Client: The target is the HicB-like antitoxin of toxin-antitoxin system domain-containing protein from Bacillota.

Target sequence: MKYNYYVEIIDINGHDRFIFRLPKELKVVEIFLNSDIQSEEIANRVLDYCTKVQNGMLEEDIINGNNCRVSIKPDYVQIQDRYAEDNDIVTIETSELMLLIDAFVLEKKKFIASNSAKK

Starting minibinder: GLKEFMEGSKEARDAMNVAELEEVLEIFIPIEEELLKAQAGLQAAEAEDPDDEEANAALAYVKRLLGRLYRIELHLLLEFRDKRKEEERRQ

Modelled complex:
């Protein structure tokens, strides 16, 4: 995996909040993961679209999430934060985005399991 | 309430102290949890009847609200973290 990540857990009066953090240049990807990848099912759908585009089964796919518009191409993905003032699009390698989605799901599962044990 | 806060001044939100940030976050957390439950229910309904235009419109609305809420909540969480660390460092 080319890009480092870390997890922050912030306690708000007994309510733990999970944040998956990425380097500054990938802030739009961070927003996409935390806001638009809201379940393992959604993550698997996005990973499936990425795989199909990489394998030539789809030419290109566009996904509209809660915050982001995502354009999937074989070698790279363009992610735009629809609420940002700039028209800047963050570009990330398709395979690296898929690795980050896997990492996000894994870390979110750990958080949910740990948080359930407290109850 | 929530819609008005989401449209409120960024400057006012940035000026809040740790206690104020905690109070606002305690209000937003259960609202977000209820919206996530509503989204999950609407997504299941869409899977069973994809042609239900009213449910699909409601899902689109809930997704949009969650997106806006998340951006504000993320900002508040990071401000809370930073300001709490600042207070601990001074002590």
């Amino acid at each position: 995996m080319k890009y480092n990540y870390y997890v922050e857990i912030i306690d708000i009066n007994g309510h733990d909040r999970f944040i998956f953090r990425l380097p500054k240049e990938l802030k739009v990807v961070e927003i996409f993961l935390n806001s638009d990848i809201q379940s393992e099912e959604i993550a698997n759908r996005v990973l499936d679209y990425c795989t199909k585009v990489q394998n030539g089964m789809l030419e290109e796919d566009i996904i509209n999430g809660n915050n982001c518009r995502v354009s999937i191409k074989p070698d790279y993905v363009q992610i735009q934060d629809r609420y940002a003032e700039d028209n800047d699009i963050v570009t990330i390698e398709t395979s690296e985005l898929m690795l980050l989605i896997d990492a996000f799901v894994l870390e979110k599962k750990k958080f949910i399991a740990s948080n359930s044990a407290k109850k | 309430g929530l819609k008005e806060f989401m449209e409120g001044s960024k400057e006012a939100r940035d000026a809040m102290n740790v206690a104020e940030l905690e109070e606002v976050l305690e209000i937003f957390i259960p609202i977000e949890e209820e919206l996530l439950k509503a989204q999950a229910g609407l997504q299941a309904a869409e899977a069973e009847d994809p042609d239900d235009e009213e449910a699909n419109a409601a899902l689109a609305y809930v997704k949009r609200l969650l997106g806006r809420l998340y951006r504000i909540e993320l900002h508040l969480l990071l401000e809370f973290r930073d300001k709490r660390k600042e207070e601990e460092r001074r002590q």

Consultant: All structures and binding outcomes here are computed predictions, not measurements.

Client: With the starting binder as the parent, what does L36I+F80S do?

Consultant: It is expected to leave affinity about the same, so the parent stays. Binder I36 sits more closely against target Q38, while the small binder S80 gives up most of phenylalanine's contact with target I10 and I12. A gain may offset a loss.

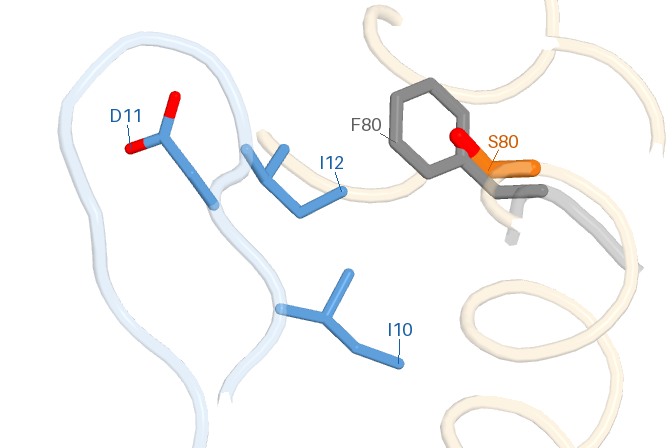
F80S beside target I10 and I12, with the old side chain gray, the new one orange and target residues blue. Throughout, dashed lines are the polar contacts of just the one model drawn; the text counts only contacts that most of the models share.

Client: What about E26P+L66P?

Consultant: This design is expected to reduce affinity sharply. Binder E26 hydrogen-bonds to target N13 in the parent, but the new complex cannot be modelled reliably. Both replacements fall within helices, which proline probably disrupts.

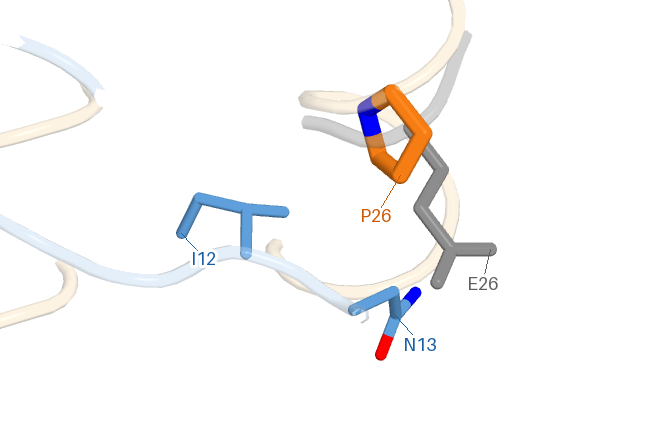
E26P near target I12 and N13.

Client: And L77W+R84A?

Consultant: Reduced affinity is expected. Binder L77, on helix 3, nestles among target I10, I12, R17 and I19. Tryptophan loses I19, and its bulk may explain why binder I29 also loses contact. Binder A84 drops arginine's hydrogen bond to the target D11 backbone, so either replacement could contribute.

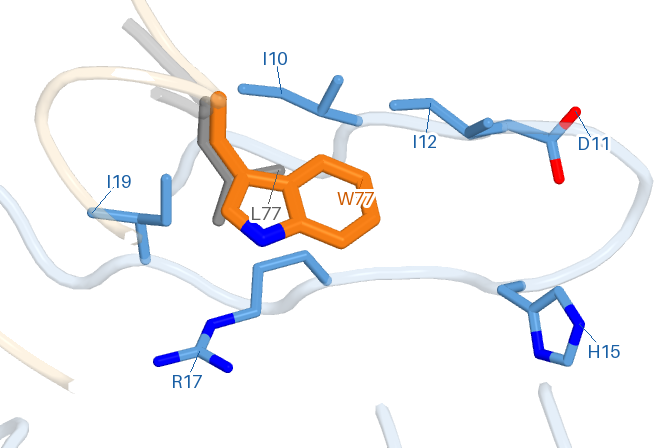
L77W among target I10, I12, R17 and I19.

Client: How does R64Y+L77A fare?

Consultant: It is also expected to reduce affinity. Binder position 64 only grazes the target with either side chain. Binder A77 hardly reaches target I10 and I19, suggesting that alanine leaves this hydrophobic patch underfilled.

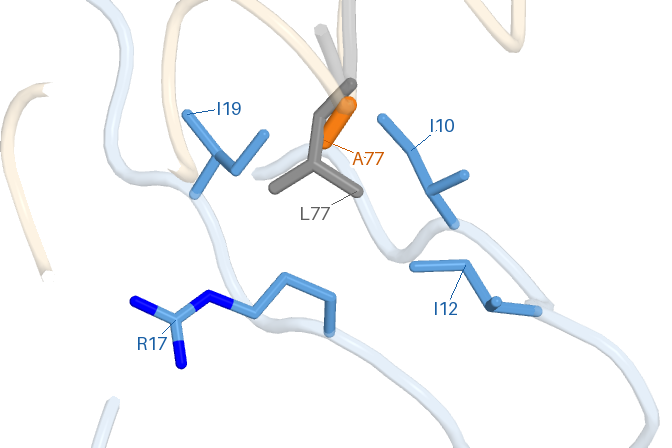
L77A with target I10, I12, R17 and I19.

Client: What comes of L25Y+Y70F?

Consultant: Affinity is predicted to hold steady, and the parent is kept. Binder Y25 adds contact with target H15 and a hydrogen bond to R17, but binder I29 and L77 lose target I12. Binder F70 keeps target S35 and trades N34 for Q38. Contacts seem rearranged without net benefit.

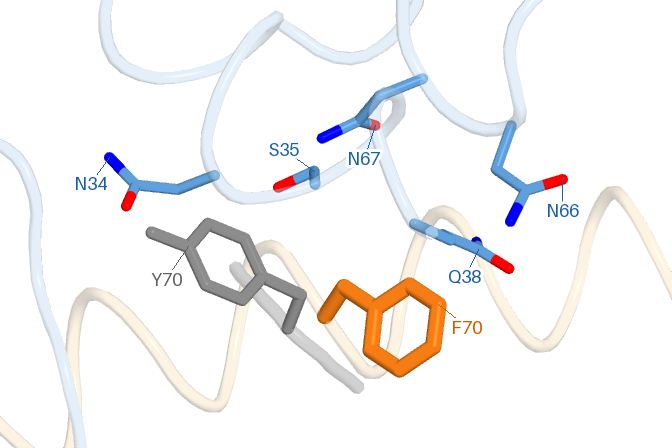
Y70F near target N34, S35 and Q38.

Client: And E26F+R71Q?

Consultant: Little change in affinity is expected, so neither is carried forward. Binder F26 rests against target N13 and H15 without glutamate's hydrogen bond. Binder Q71 loses arginine's packing against target N67 and Y83, but replaces the salt bridge to target D81 with a hydrogen bond, which may be an adequate substitute.

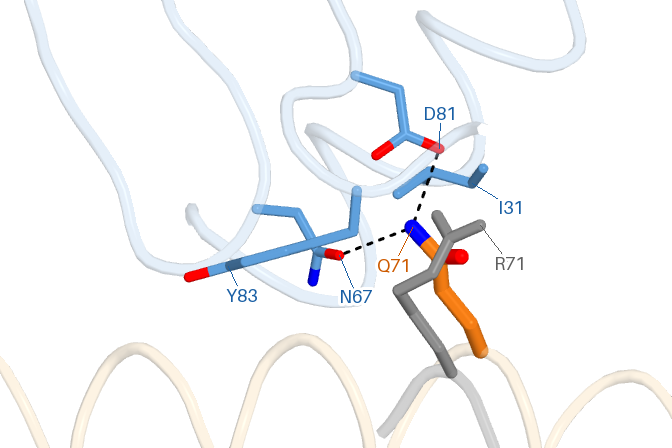
R71Q with target N67, D81 and Y83.

Client: What does L25Y+R81M do?

Consultant: The pair is expected to reduce affinity. Binder Y25 touches target I12 and R17, this time without a hydrogen bond. Binder M81 lies against target E8 and I10 but cannot form arginine's salt bridge to E8. Since L25Y is tolerated alongside Y70F, the missing charge pair is the likelier cause.

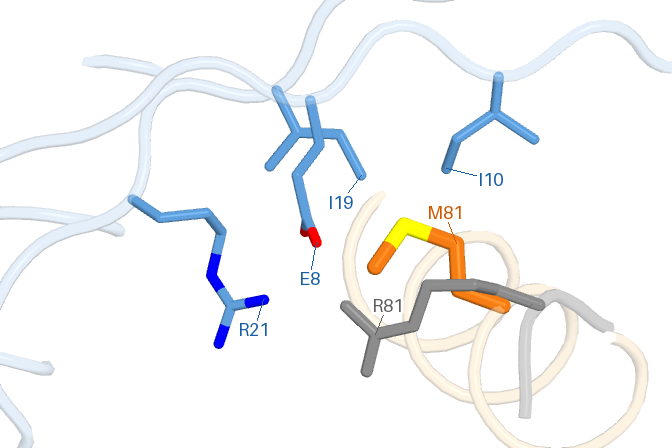
R81M near target E8, I10 and R21.

Client: How about L77E+L78H?

Consultant: The prediction is reduced affinity. Binder E77 exchanges leucine's hydrophobic packing for a salt bridge to target R17, and binder H78 loses contact with target R21. The bridge probably cannot repay the cost of placing a charge among isoleucines.

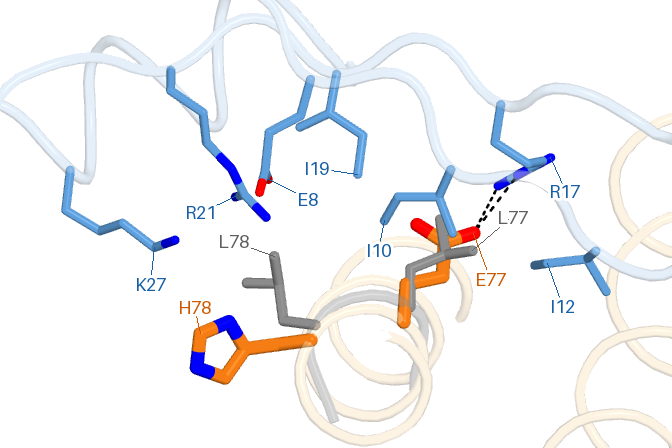
L77E+L78H with target I10, I12, R17, I19 and R21.

Client: And E26I+K85R?

Consultant: This design is expected to enhance affinity greatly, and it becomes the parent. On helix 2, binder I26 still touches target N13, though without the hydrogen bond. Binder R85 forms a salt bridge to target E8, where lysine has no lasting contact. Binder L74 and L78 also gain packing against target I31 and I19, respectively. The added charge pair and closer packing may both help, but neither replacement can be credited alone.

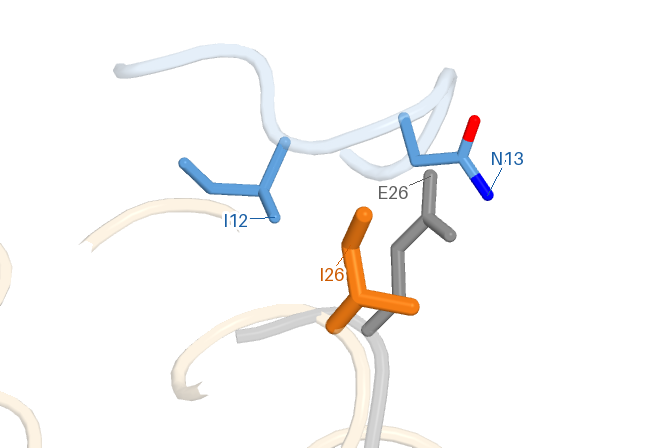
E26I beside target I12 and N13.

Client: On that parent, what does L74E+L77A do?

Consultant: A large reduction in affinity is expected. Binder L74 covers target I19 and I31, whereas E74 pairs with target K27 and sits near the like-charged target E30. With binder A77 also too short to pack well, the interface seems to lose much of its hydrophobic center.

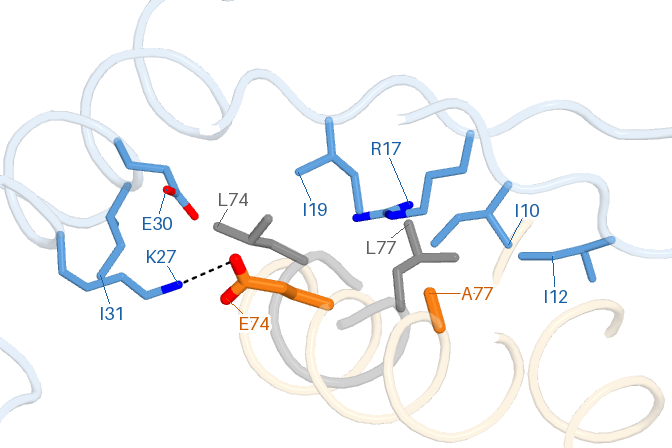
L74E+L77A with target I10, I12, I19, K27, E30 and I31.

Client: What about Y70Q+L78D?

Consultant: It is expected to reduce affinity strongly. Binder Q70 swaps ring packing against target S35 and Q38 for a hydrogen bond to Q38. Binder D78 leaves target I19 and forms salt bridges to R21 and K27, close to the negative E30. New polar bonds again appear to be poor compensation for lost packing.

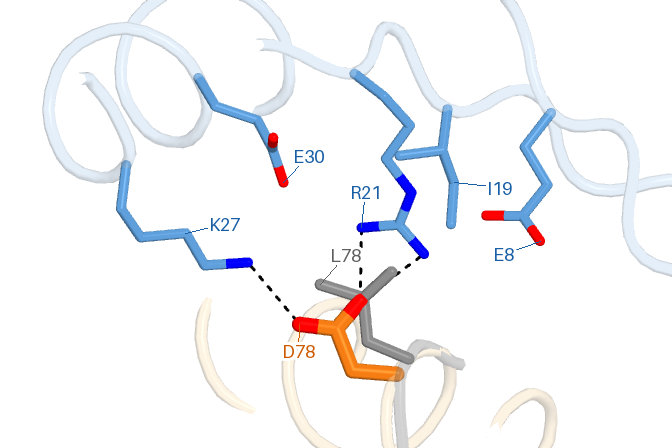
L78D near target I19, R21, K27 and E30.

Client: And I26Q+R71F?

Consultant: Affinity is expected to fall steeply. Binder Q26 still touches target N13. Binder F71 keeps target I31 but loses N67, Y83 and the salt bridge to D81. The contacts point toward position 71, although removing binder I26 may also matter.

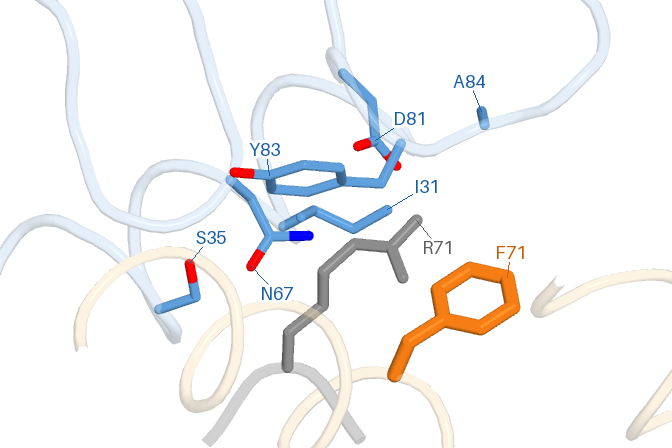
R71F with target I31, N67, D81 and Y83.

Client: How does L66S+R71L compare with the parent?

Consultant: It is expected to reduce affinity. Binder position 66 only brushes the target before and after. Binder L71 retains target I31 and N67 but loses Y83 and offers D81 no polar partner, a plausible source of the decline.

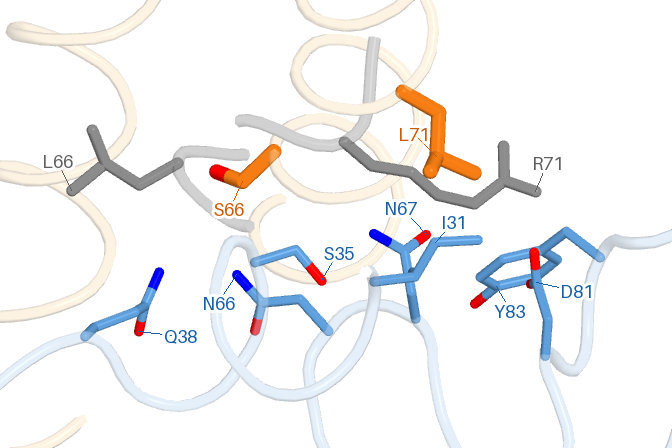
L66S+R71L near target I31, N66, N67 and D81.

Client: What happens with K63Q+L77W?

Consultant: Greatly reduced affinity is predicted. Binder Q63 keeps a backbone hydrogen bond with target N66 and adds one with Q38. Binder W77 touches the same residues as leucine, while neighboring L78 loses target I19. The contacts do not explain so large a drop, though crowding by tryptophan is possible.

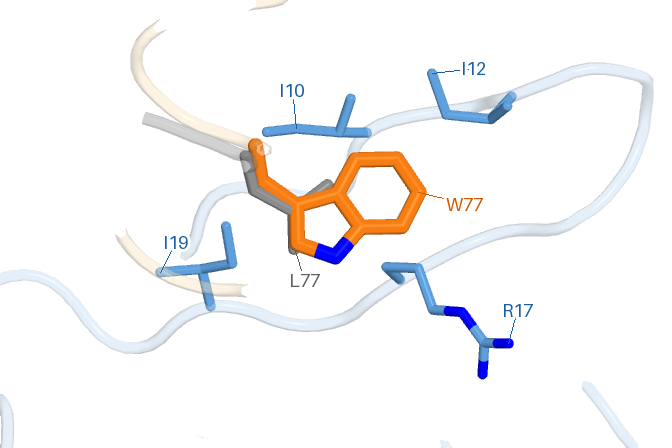
L77W against target I10, I12, R17 and I19.

Client: And L66S+R71F?

Consultant: This pair is expected to reduce affinity severely. Binder S66 remains peripheral, and F71 lies against target Y83 and A84, losing I31, N67 and D81. The L66S+R71L design differs only at position 71, so phenylalanine appears to fit less well than leucine.

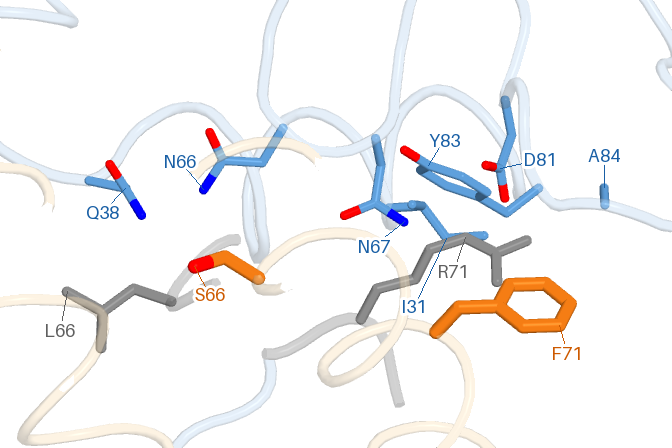
L66S+R71F near target N66, D81, Y83 and A84.

Client: How does G67P+L74E fare?

Consultant: Affinity is expected to drop far below the parent's. Binder G67 makes a backbone hydrogen bond with target N67. Proline loses that bond, presses against target N66, N67 and Y83, and may distort helix 3. Binder E74 again gives up packing against target I19 and I31 for a salt bridge to K27, near the like-charged E30. Either replacement could account for the loss.

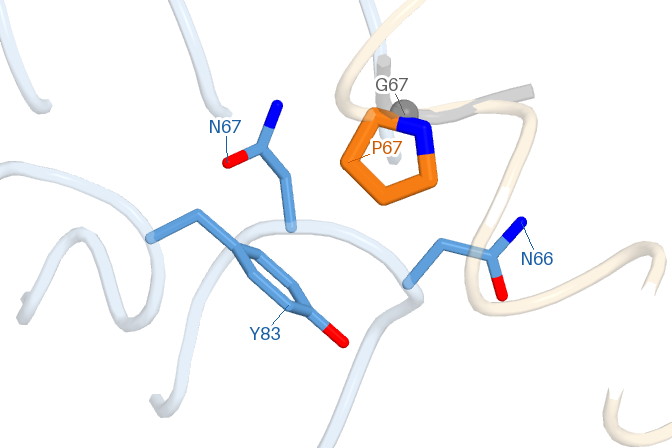
G67P near target N66, N67 and Y83, with the parent binder overlaid on the new pose.

Client: What about D14E+R71Y?

Consultant: It is expected to enhance affinity, and it becomes the parent. Binder position 14, on helix 1, makes no stable target contact either way. Binder Y71 preserves arginine's packing against target I31, N67 and Y83, and both touches and hydrogen-bonds to D81. Binder R68 gains a hydrogen bond to target N67, and binder H75 meets target I31. The hydroxyl plausibly separates tyrosine from phenylalanine here, though a contribution from D14E cannot be excluded.

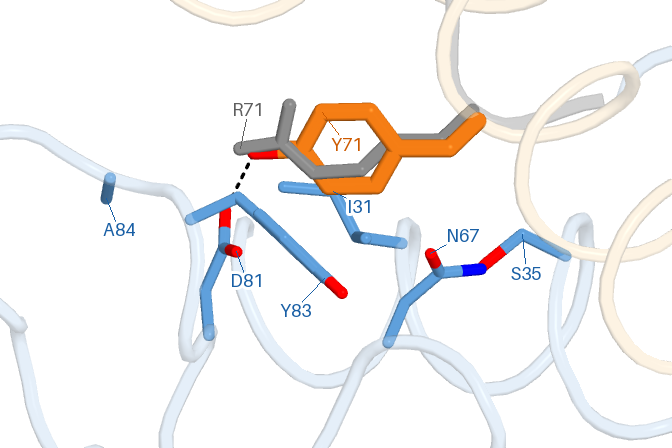
R71Y with target I31, N67, D81 and Y83.

Client: Which design ranks highest overall?

Consultant: The one carrying D14E+E26I+R71Y+K85R. It is expected to enhance affinity greatly over the start, and its interface is modelled with confidence.

Its sequence: GLKEFMEGSKEAREAMNVAELEEVLIIFIPIEEELLKAQAGLQAAEAEDPDDEEANAALAYVKRLLGRLYYIELHLLLEFRDKRREEERRQ

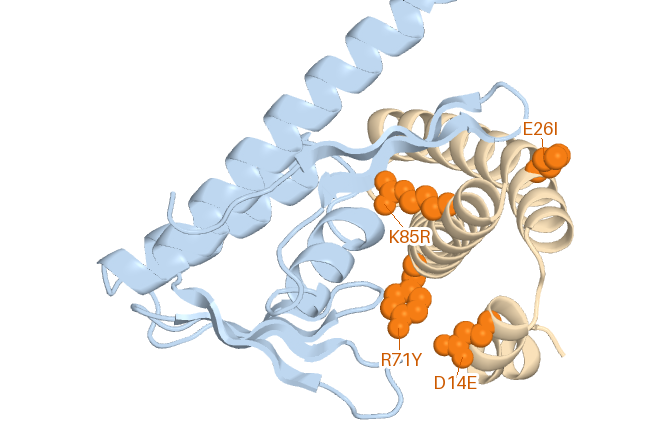
The whole final complex, with the target pale blue, the binder pale orange and side chains that differ from the start as orange spheres.

Client: What does this target want from a binder?

Consultant: The predictions favor a hydrophobic center on binder helix 3, with leucines at 74, 77 and 78 covering target I10, I12, I19 and I31. Binder position 71 does best with a hydrogen-bond donor for target D81, especially tyrosine, which also packs well. Arginines at binder 81 and 85 suit target E8, and an aromatic ring at binder 70 suits target S35 and Q38. On helix 2, the favored design sets I26 against target N13, with L25 and I29 against target I12. Binder E32 and E73 pair with target R17.

The predictions disfavor acidic replacements for the central leucines even when salt bridges form, alanine or tryptophan at 77, purely nonpolar side chains at 71, and proline within the interface helices. Because the replacements come in pairs, these preferences for individual positions remain inferences.